Substitutions in a minibinder against dihydrolipoamide acyltransferase

The target is a bacterial dihydrolipoamide acyltransferase.

Target sequence: MLKKDLSYTLEKIINSSETAIKMESGGLDVFSTPNLIAFMEKTAFLSVEKYLDKENTTVGISVNAKHLKANLVGDKLSCIATLTEIDGKKLSFEIVVIHEETIVGSCFHDRFIVNKEKFINKLIKR

Starting binder sequence: NHFLKKFAAVKFKAKKDRKFQRKIIKKIKKYMKAQKKVRKAGKKGSEEDQILSFAIVVLIKAGQQAIAKEKARQAAQ

Predicted complex (target, then binder):
Amino acid sequence: MLKKDLSYTLEKIINSSETAIKMESGGLDVFSTPNLIAFMEKTAFLSVEKYLDKENTTVGISVNAKHLKANLVGDKLSCIATLTEIDGKKLSFEIVVIHEETIVGSCFHDRFIVNKEKFINKLIKR
Amino acid sequence: NHFLKKFAAVKFKAKKDRKFQRKIIKKIKKYMKAQKKVRKAGKKGSEEDQILSFAIVVLIKAGQQAIAKEKARQAAQ
Repeated sequence: MLKKDLSYTLEKIINSSETAIKMESGGLDVFSTPNLIAFMEKTAFLSVEKYLDKENTTVGISVNAKHLKANLVGDKLSCIATLTEIDGKKLSFEIVVIHEETIVGSCFHDRFIVNKEKFINKLIKR
Repeated sequence: NHFLKKFAAVKFKAKKDRKFQRKIIKKIKKYMKAQKKVRKAGKKGSEEDQILSFAIVVLIKAGQQAIAKEKARQAAQ
């Protein structure tokens, strides 16, 4: 059921393709900020996708993330996304990423419910 | 803390859920202890204080959902 306070947790192990060097987003062989944000967004996306009608999905409209701790390839991360507000088609999330007991990152994230076909057709016909 | 007492008392049937329960309790306790130290140092309202509050709330909501799922599972037996 899609409703306020819905919680969803994903875990992952950082792989060698996800470092700042590989992403060209930094000079260190550490988990990149772009991939941290991607993991946060994936968790929020998956938290609600199964509760939507098949013709609908969500698109990200804002990300306000903090990358607080560095991590190495092989580290196991846990991401917890909470749906904190539903305002019409706008969904607001609070997301935390944790490595063991260390807070790695936090995020305020908004997504918007859209019709898949209509959204793509508007882009094609723009 | 009222949530910690309530959550710790729940008897989860599945081993994975008992492991999740222990991890959540451990993290909430650790972050509350860290937050008390931050506030004792006069840093209430700081970025560190806000991050700890953020994480604690997210963990509490995850625990509340786990309680609800277990209640539903037990009612279906």

All structures and effects on binding described here are computed rather than measured, and they may be mistaken.

1. With Q65T, predicted affinity falls far below that of the parent, the best design so far, which here is the starting sequence. Gln65, on the binder's third helix, lies against target Ser7 and hydrogen-bonds to its backbone. With threonine, the model cannot place the binder reliably. The shorter, branched side chain probably cannot reach that strand, and Gln65 stays.

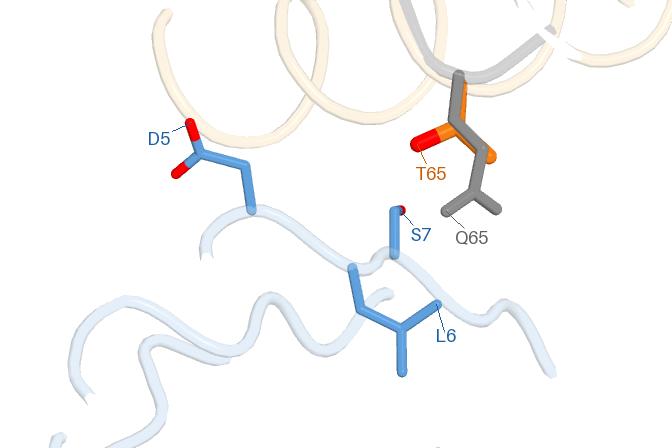
Q65T on the parent's pose near target Asp5, Leu6 and Ser7, with the old side chain gray, the new one orange and target residues blue. In every panel, a dashed line is a polar contact in that particular model; the discussion ignores those that don't recur across predictions.

2. K30R and K61E together make a much poorer predicted binder, and neither is kept. In the parent, Lys30 on the second helix touches target Glu101, while Lys61 on the third meets target Thr82 and forms a salt bridge with Asp5. The variant has no dependable bound structure. Putting a negative charge beside Asp5 is the likelier cause, although this pair alone cannot separate the substitutions.

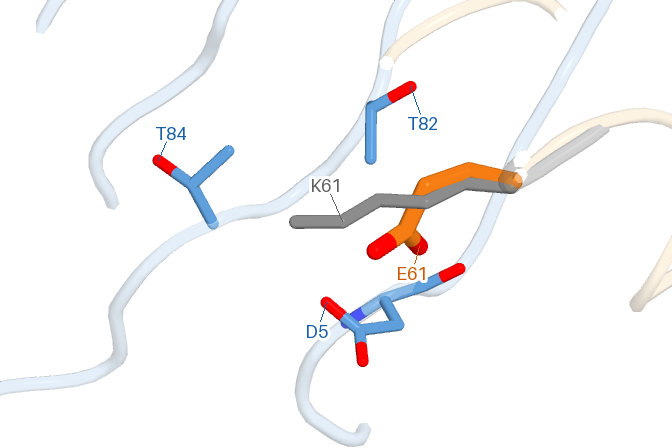
K61E on the parent's pose, with target Asp5, Thr82 and Thr84.

3. The variant carrying K27T and A62L is far less likely to bind, by the model. Binder Lys27, on the second helix, rests against target Ile98, and Ala62, on the third, just grazes target Ser7 and Ile80. Threonine may give up useful contact, or leucine may crowd the target, but the variant's placement is too uncertain to tell. Both are dropped.

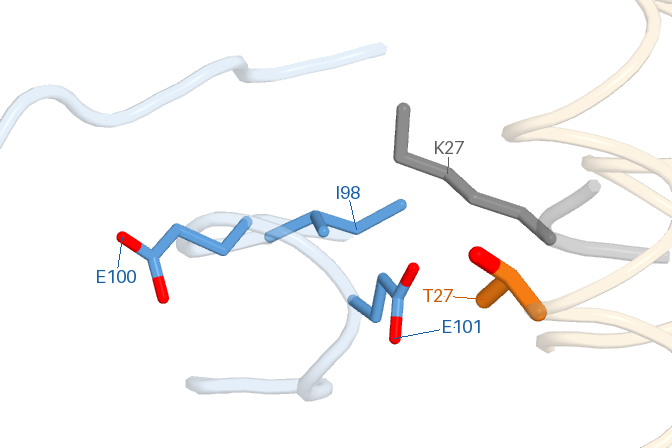
K27T beside target Ile98, Glu100 and Glu101.

4. Y31R makes predicted binding much weaker. Tyr31, on the binder's second helix, lies across target Ile98, Glu101 and Ile103 and hydrogen-bonds to the Glu101 backbone. No convincing complex emerges with arginine, whose flexible, charged side chain is presumably a poor cover for the isoleucines. The parent keeps its tyrosine.

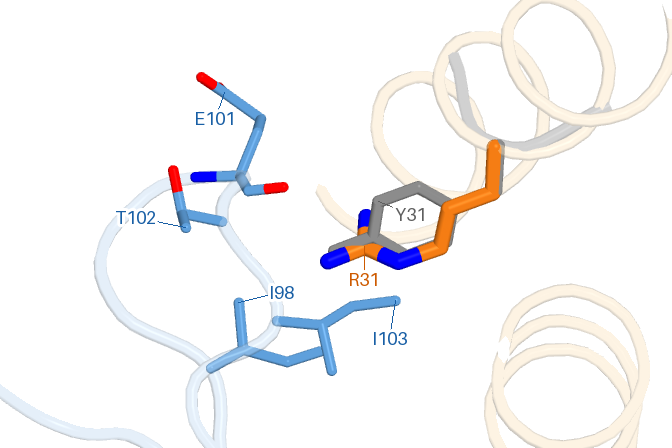
Y31R overlaid on the parent's pose, with target Ile98, Glu101, Thr102 and Ile103.

5. With F54L, predicted affinity rises sharply. Phe54, on the binder's third helix, contacts target strand residues Glu94, Ile95, Ser106 and Phe108. Leucine retains Ser106 and Phe108, and binder Glu47 now also packs against target Lys66. A smaller hydrophobic side chain may let the helix settle more comfortably, even though it touches less of the target. This variant becomes the parent.

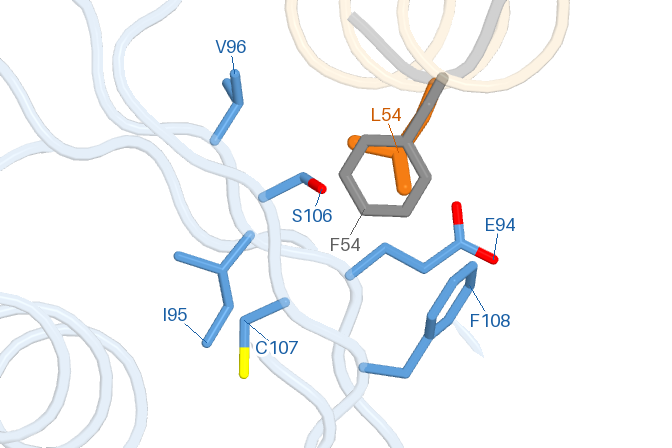
F54L among target Glu94, Ile95, Ser106 and Phe108.

6. A62F gives a far poorer predicted binder. Binder Ala62 only brushes target Ser7 and Ile80, and with phenylalanine there the model finds no trustworthy arrangement. Light contact need not mean there is a cavity to fill. Alanine may be about all that fits, which would also be consistent with the leucine in variant 3. Ala62 is retained.

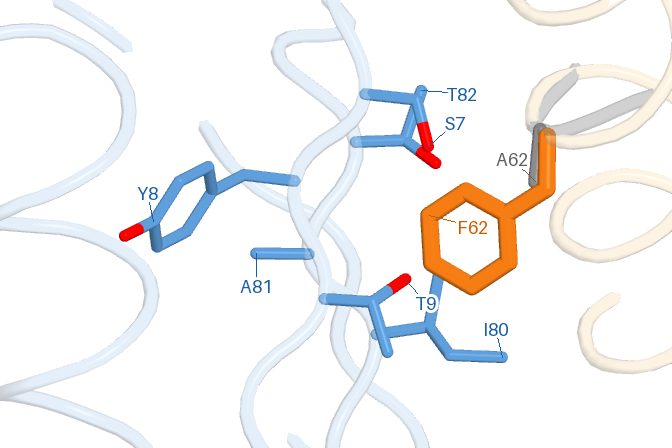
A62F on the parent's pose, near target Ser7, Thr9, Ile80 and Thr82.

7. Predicted binding is much weaker after E47W, so the substitution is discarded. Glu47, on the binder's third helix, lies against target Lys66 and forms a salt bridge with it. Tryptophan leaves the binding mode unresolved. It removes the complementary charge and adds a bulky ring, and either change could be responsible.

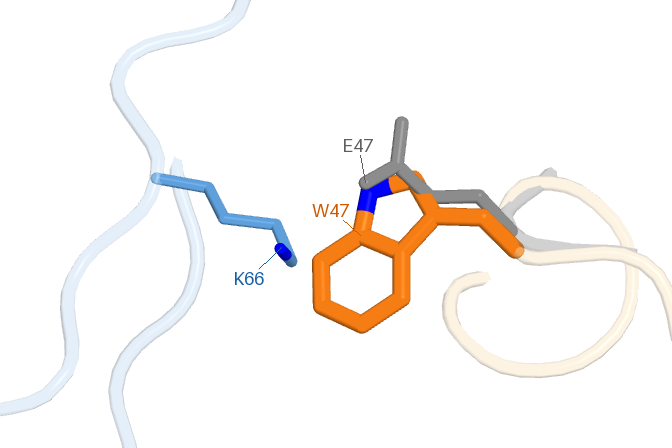
E47W on the parent's pose, next to target Lys66.

8. K27L yields a better predicted binder. Binder Lys27 touches target Ile98, whereas leucine leans on Glu101 in the adjoining loop. Its neighbors adjust too: binder Lys23 gains a salt bridge to target Glu11 and a hydrogen bond to Ser78, binder Lys30 gains a salt bridge to target Glu101, and binder Tyr31 loses contact with Ile98. The benefit may therefore come from how the whole second helix sits. Leu27 joins Leu54 in the parent.

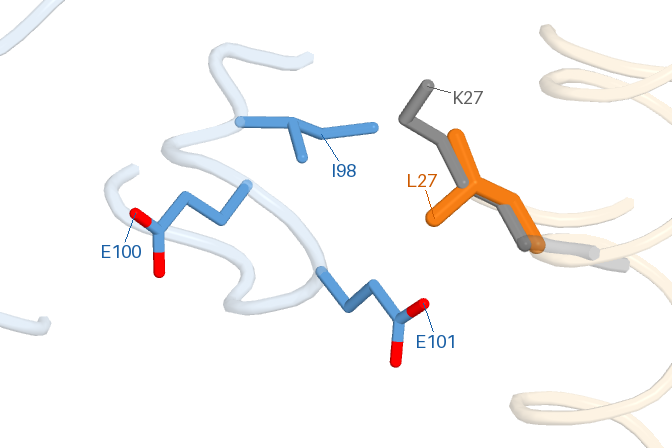
K27L with target Ile98, Glu100 and Glu101.

9. K23F leaves predicted affinity about where it is. Binder Lys23 gives up its bonds to target Glu11 and Ser78, and phenylalanine merely skims Ser78, Ile80 and Glu100. Binder Lys19 also comes near the like-charged target Lys76. The polar contacts of Lys23 look attractive, but they appear to be dispensable. The parent is unchanged.

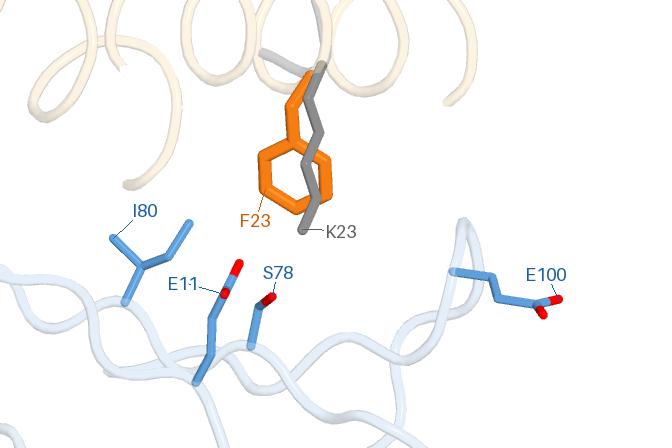
K23F near target Glu11, Ser78, Ile80 and Glu100.

10. By the model, the K26N variant is about as likely to bind as the parent. Lys26, on the binder's second helix, packs against target Glu101 and pairs with its charge, while asparagine makes no lasting contact. Binder Lys30 pairs with the same glutamate, which may make the loss easy to absorb. The substitution is not carried forward.

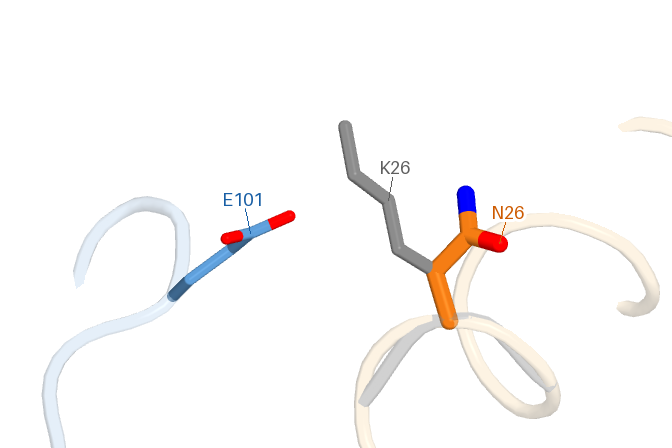
K26N beside target Glu101.

11. Combining F20I with L54Y makes predicted affinity fall steeply. Binder Phe20, on the second helix, has only a glancing contact with target Thr9, and isoleucine has no steady partner. Binder Leu54 touches target Glu94, Ser106 and Phe108 in this parent. Tyrosine keeps these, adds Ile95, and hydrogen-bonds to the backbone of Ile95 and Cys107. The added contacts do not explain the fall. Variant 5 suggests that an aromatic ring suits position 54 poorly, but F20I may contribute, and both are rejected.

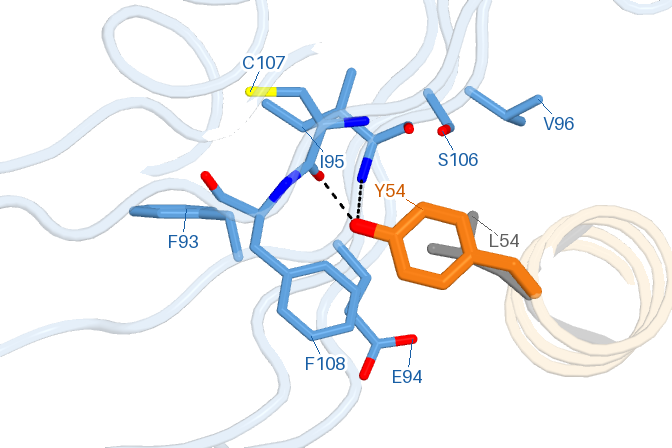
L54Y among target Glu94, Ile95, Ser106, Cys107 and Phe108.

12. K30R with I51V makes little difference to predicted binding, and neither is adopted. Binder Arg30 preserves lysine's packing and salt bridge with target Glu101. On the third helix, Val51 touches target Leu68 and Ile103 just as isoleucine does. Each substitution conserves the chemistry of its site. That K30R is tolerated here, albeit in a later parent, points further toward K61E as the problem in variant 2.

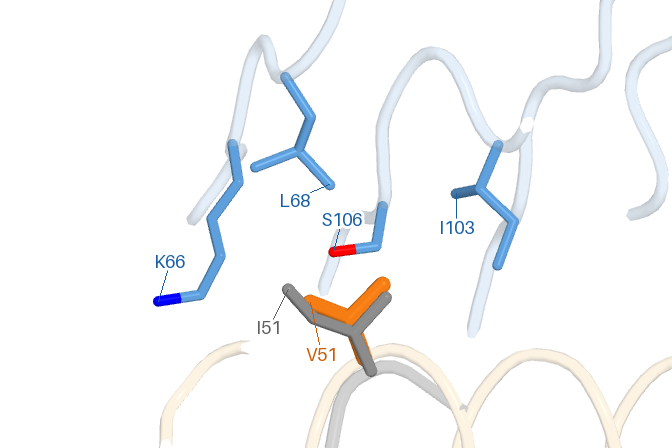
I51V with target Lys66, Leu68, Ile103 and Ser106.

13. Y31L plus Q65M produces a much poorer predicted binder. Binder Leu31 still touches target Ile103 but lacks tyrosine's packing and backbone hydrogen bond with Glu101. Binder Met65 lies against target Leu6 and Ser7 without glutamine's hydrogen bond. Packing is also lost between binder Lys26 and target Glu101, and between binder Leu54 and target Ser106. Both helices seem to lose some grip, though neither substitution can be singled out. The parent stands.

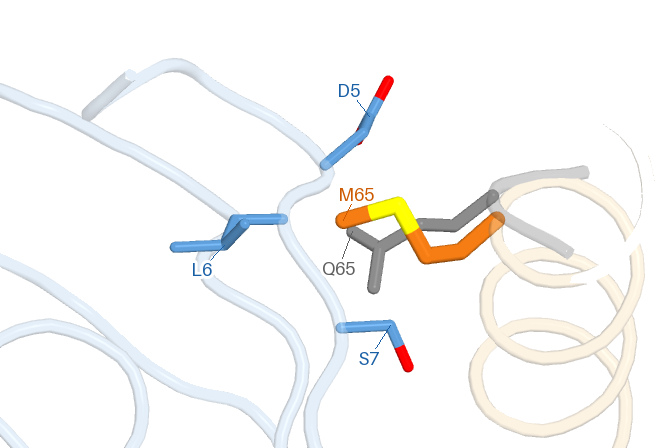
Q65M alongside target Asp5, Leu6 and Ser7.

14. Predicted affinity holds steady with K23R. Binder Arg23 keeps the hydrogen bond to target Ser78 and exchanges lysine's salt bridge with Glu11 for a hydrogen bond to the Glu100 backbone. Together with variant 9, this suggests a permissive position. The parent retains lysine.

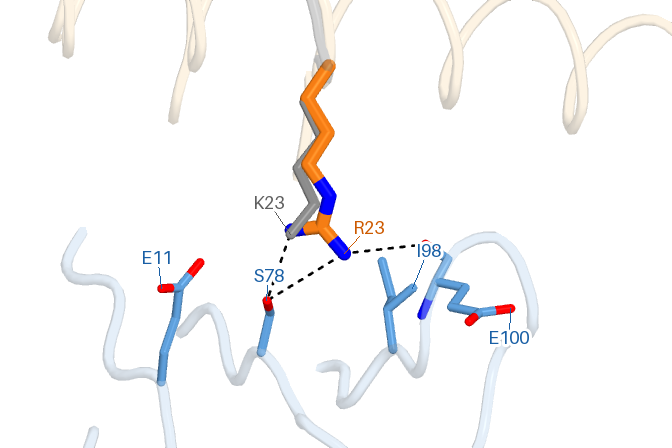
K23R near target Glu11, Ser78, Ile98 and Glu100.

15. V58Y leaves the design much less likely to bind, by the model. Val58, on the binder's third helix, nestles against Ile80, Glu94 and Val96 on the target's strands. With tyrosine, no reliable complex is predicted. Its large ring probably cannot fit where the compact valine sits, so Val58 stays.

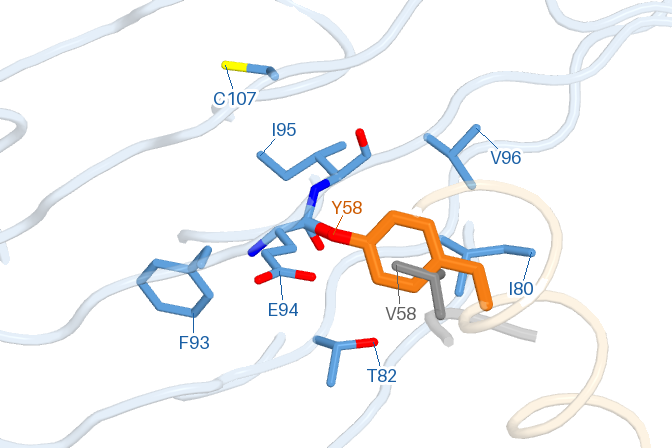
V58Y on the parent's pose, among target Ile80, Thr82, Glu94 and Val96.

16. When K23R is paired with V57R, predicted binding is stronger. Binder Arg23 again trades target Glu11 for the Glu100 backbone while holding Ser78. On the third helix, Val57 has no regular partner, but arginine reaches target Glu94 and forms a salt bridge. Since K23R alone changes little in the same parent, the gain most plausibly comes from V57R and this charge pair. Both substitutions pass into the parent.

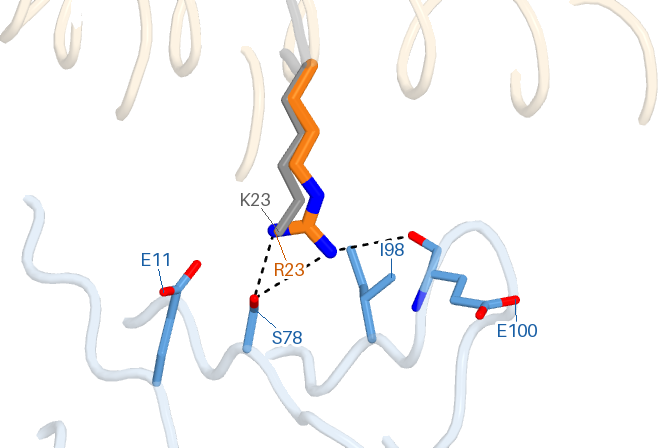
K23R in the paired variant, with target Glu11, Ser78, Ile98 and Glu100.

17. I67V is neither a better nor a poorer predicted binder. Isoleucine and valine alike make no sustained contact with the target from this position on the binder's third helix, so trimming the side chain probably goes unnoticed at the interface. Ile67 remains.

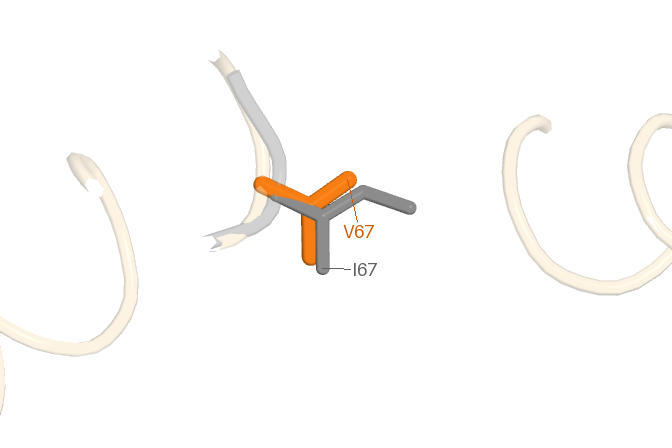
I67V, with no target residue close enough to be drawn.

18. With F20R and Y31F, predicted affinity is essentially unchanged. Binder Arg20 hydrogen-bonds to target Thr9, which Phe20 only brushes. Binder Phe31 loses tyrosine's hydrogen bond but still covers target Glu101 and Ile103, and adds Ile98. Elsewhere, binder Leu59 gains contact with Ile98, and binder Arg23 loses its bond to target Ser78. Read with variants 4 and 13, this suggests that the ring at position 31 matters more than the hydroxyl, although Arg20 could be offsetting a loss. Neither substitution is kept.

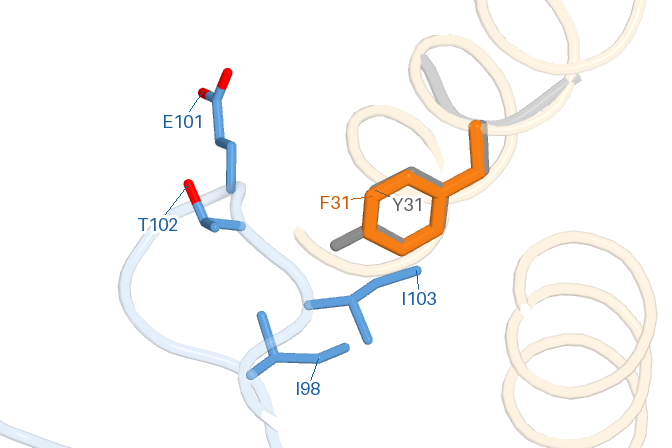
Y31F against target Ile98, Glu101, Thr102 and Ile103.

The best design overall is variant 16, which carries K23R, K27L, F54L and V57R. It is a far better predicted binder than the starting design, and its interface is modelled with confidence.

Final binder sequence: NHFLKKFAAVKFKAKKDRKFQRRIIKLIKKYMKAQKKVRKAGKKGSEEDQILSLAIRVLIKAGQQAIAKEKARQAAQ

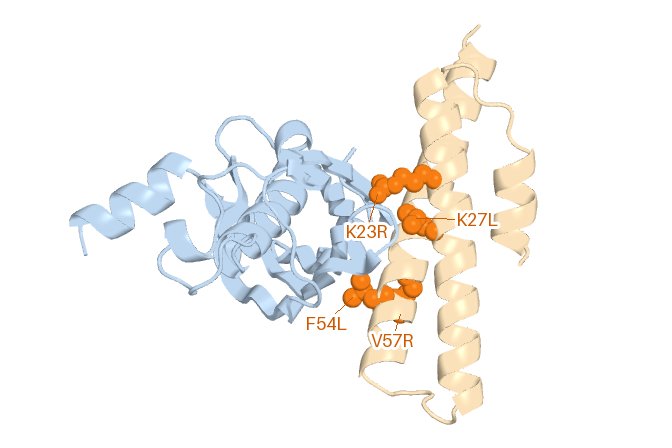
The whole final complex, with the target pale blue, the binder pale orange and the side chains that differ from the start as orange spheres.

Against this target, the predictions favor a third helix that lays compact hydrophobic side chains on the strands. Binder Leu54 faces target Ser106 and Phe108, Val58 faces target Ile80 and Val96, and Ala55 and an isoleucine or valine at 51 meet target Ile103. Position 62 appears best left small. Around this core, the favored polar pairings are binder Glu47 with target Lys66, binder Arg57 with target Glu94, binder Lys61 with target Asp5, and binder Gln65 with the backbone of target Ser7.

On the second helix, the predictions favor leucine at 27 and an aromatic ring at 31, which together cover target Ile98, Glu101 and Ile103. Lysine or arginine at binder position 30 complements Glu101, while positions 23 and 26 tolerate the replacements tried.

The predictions argue against aromatic bulk at binder positions 47, 54, 58 and 62, arginine at 31 and threonine at 65. They probably also disfavor a negative charge at 61, though that evidence comes from a paired substitution.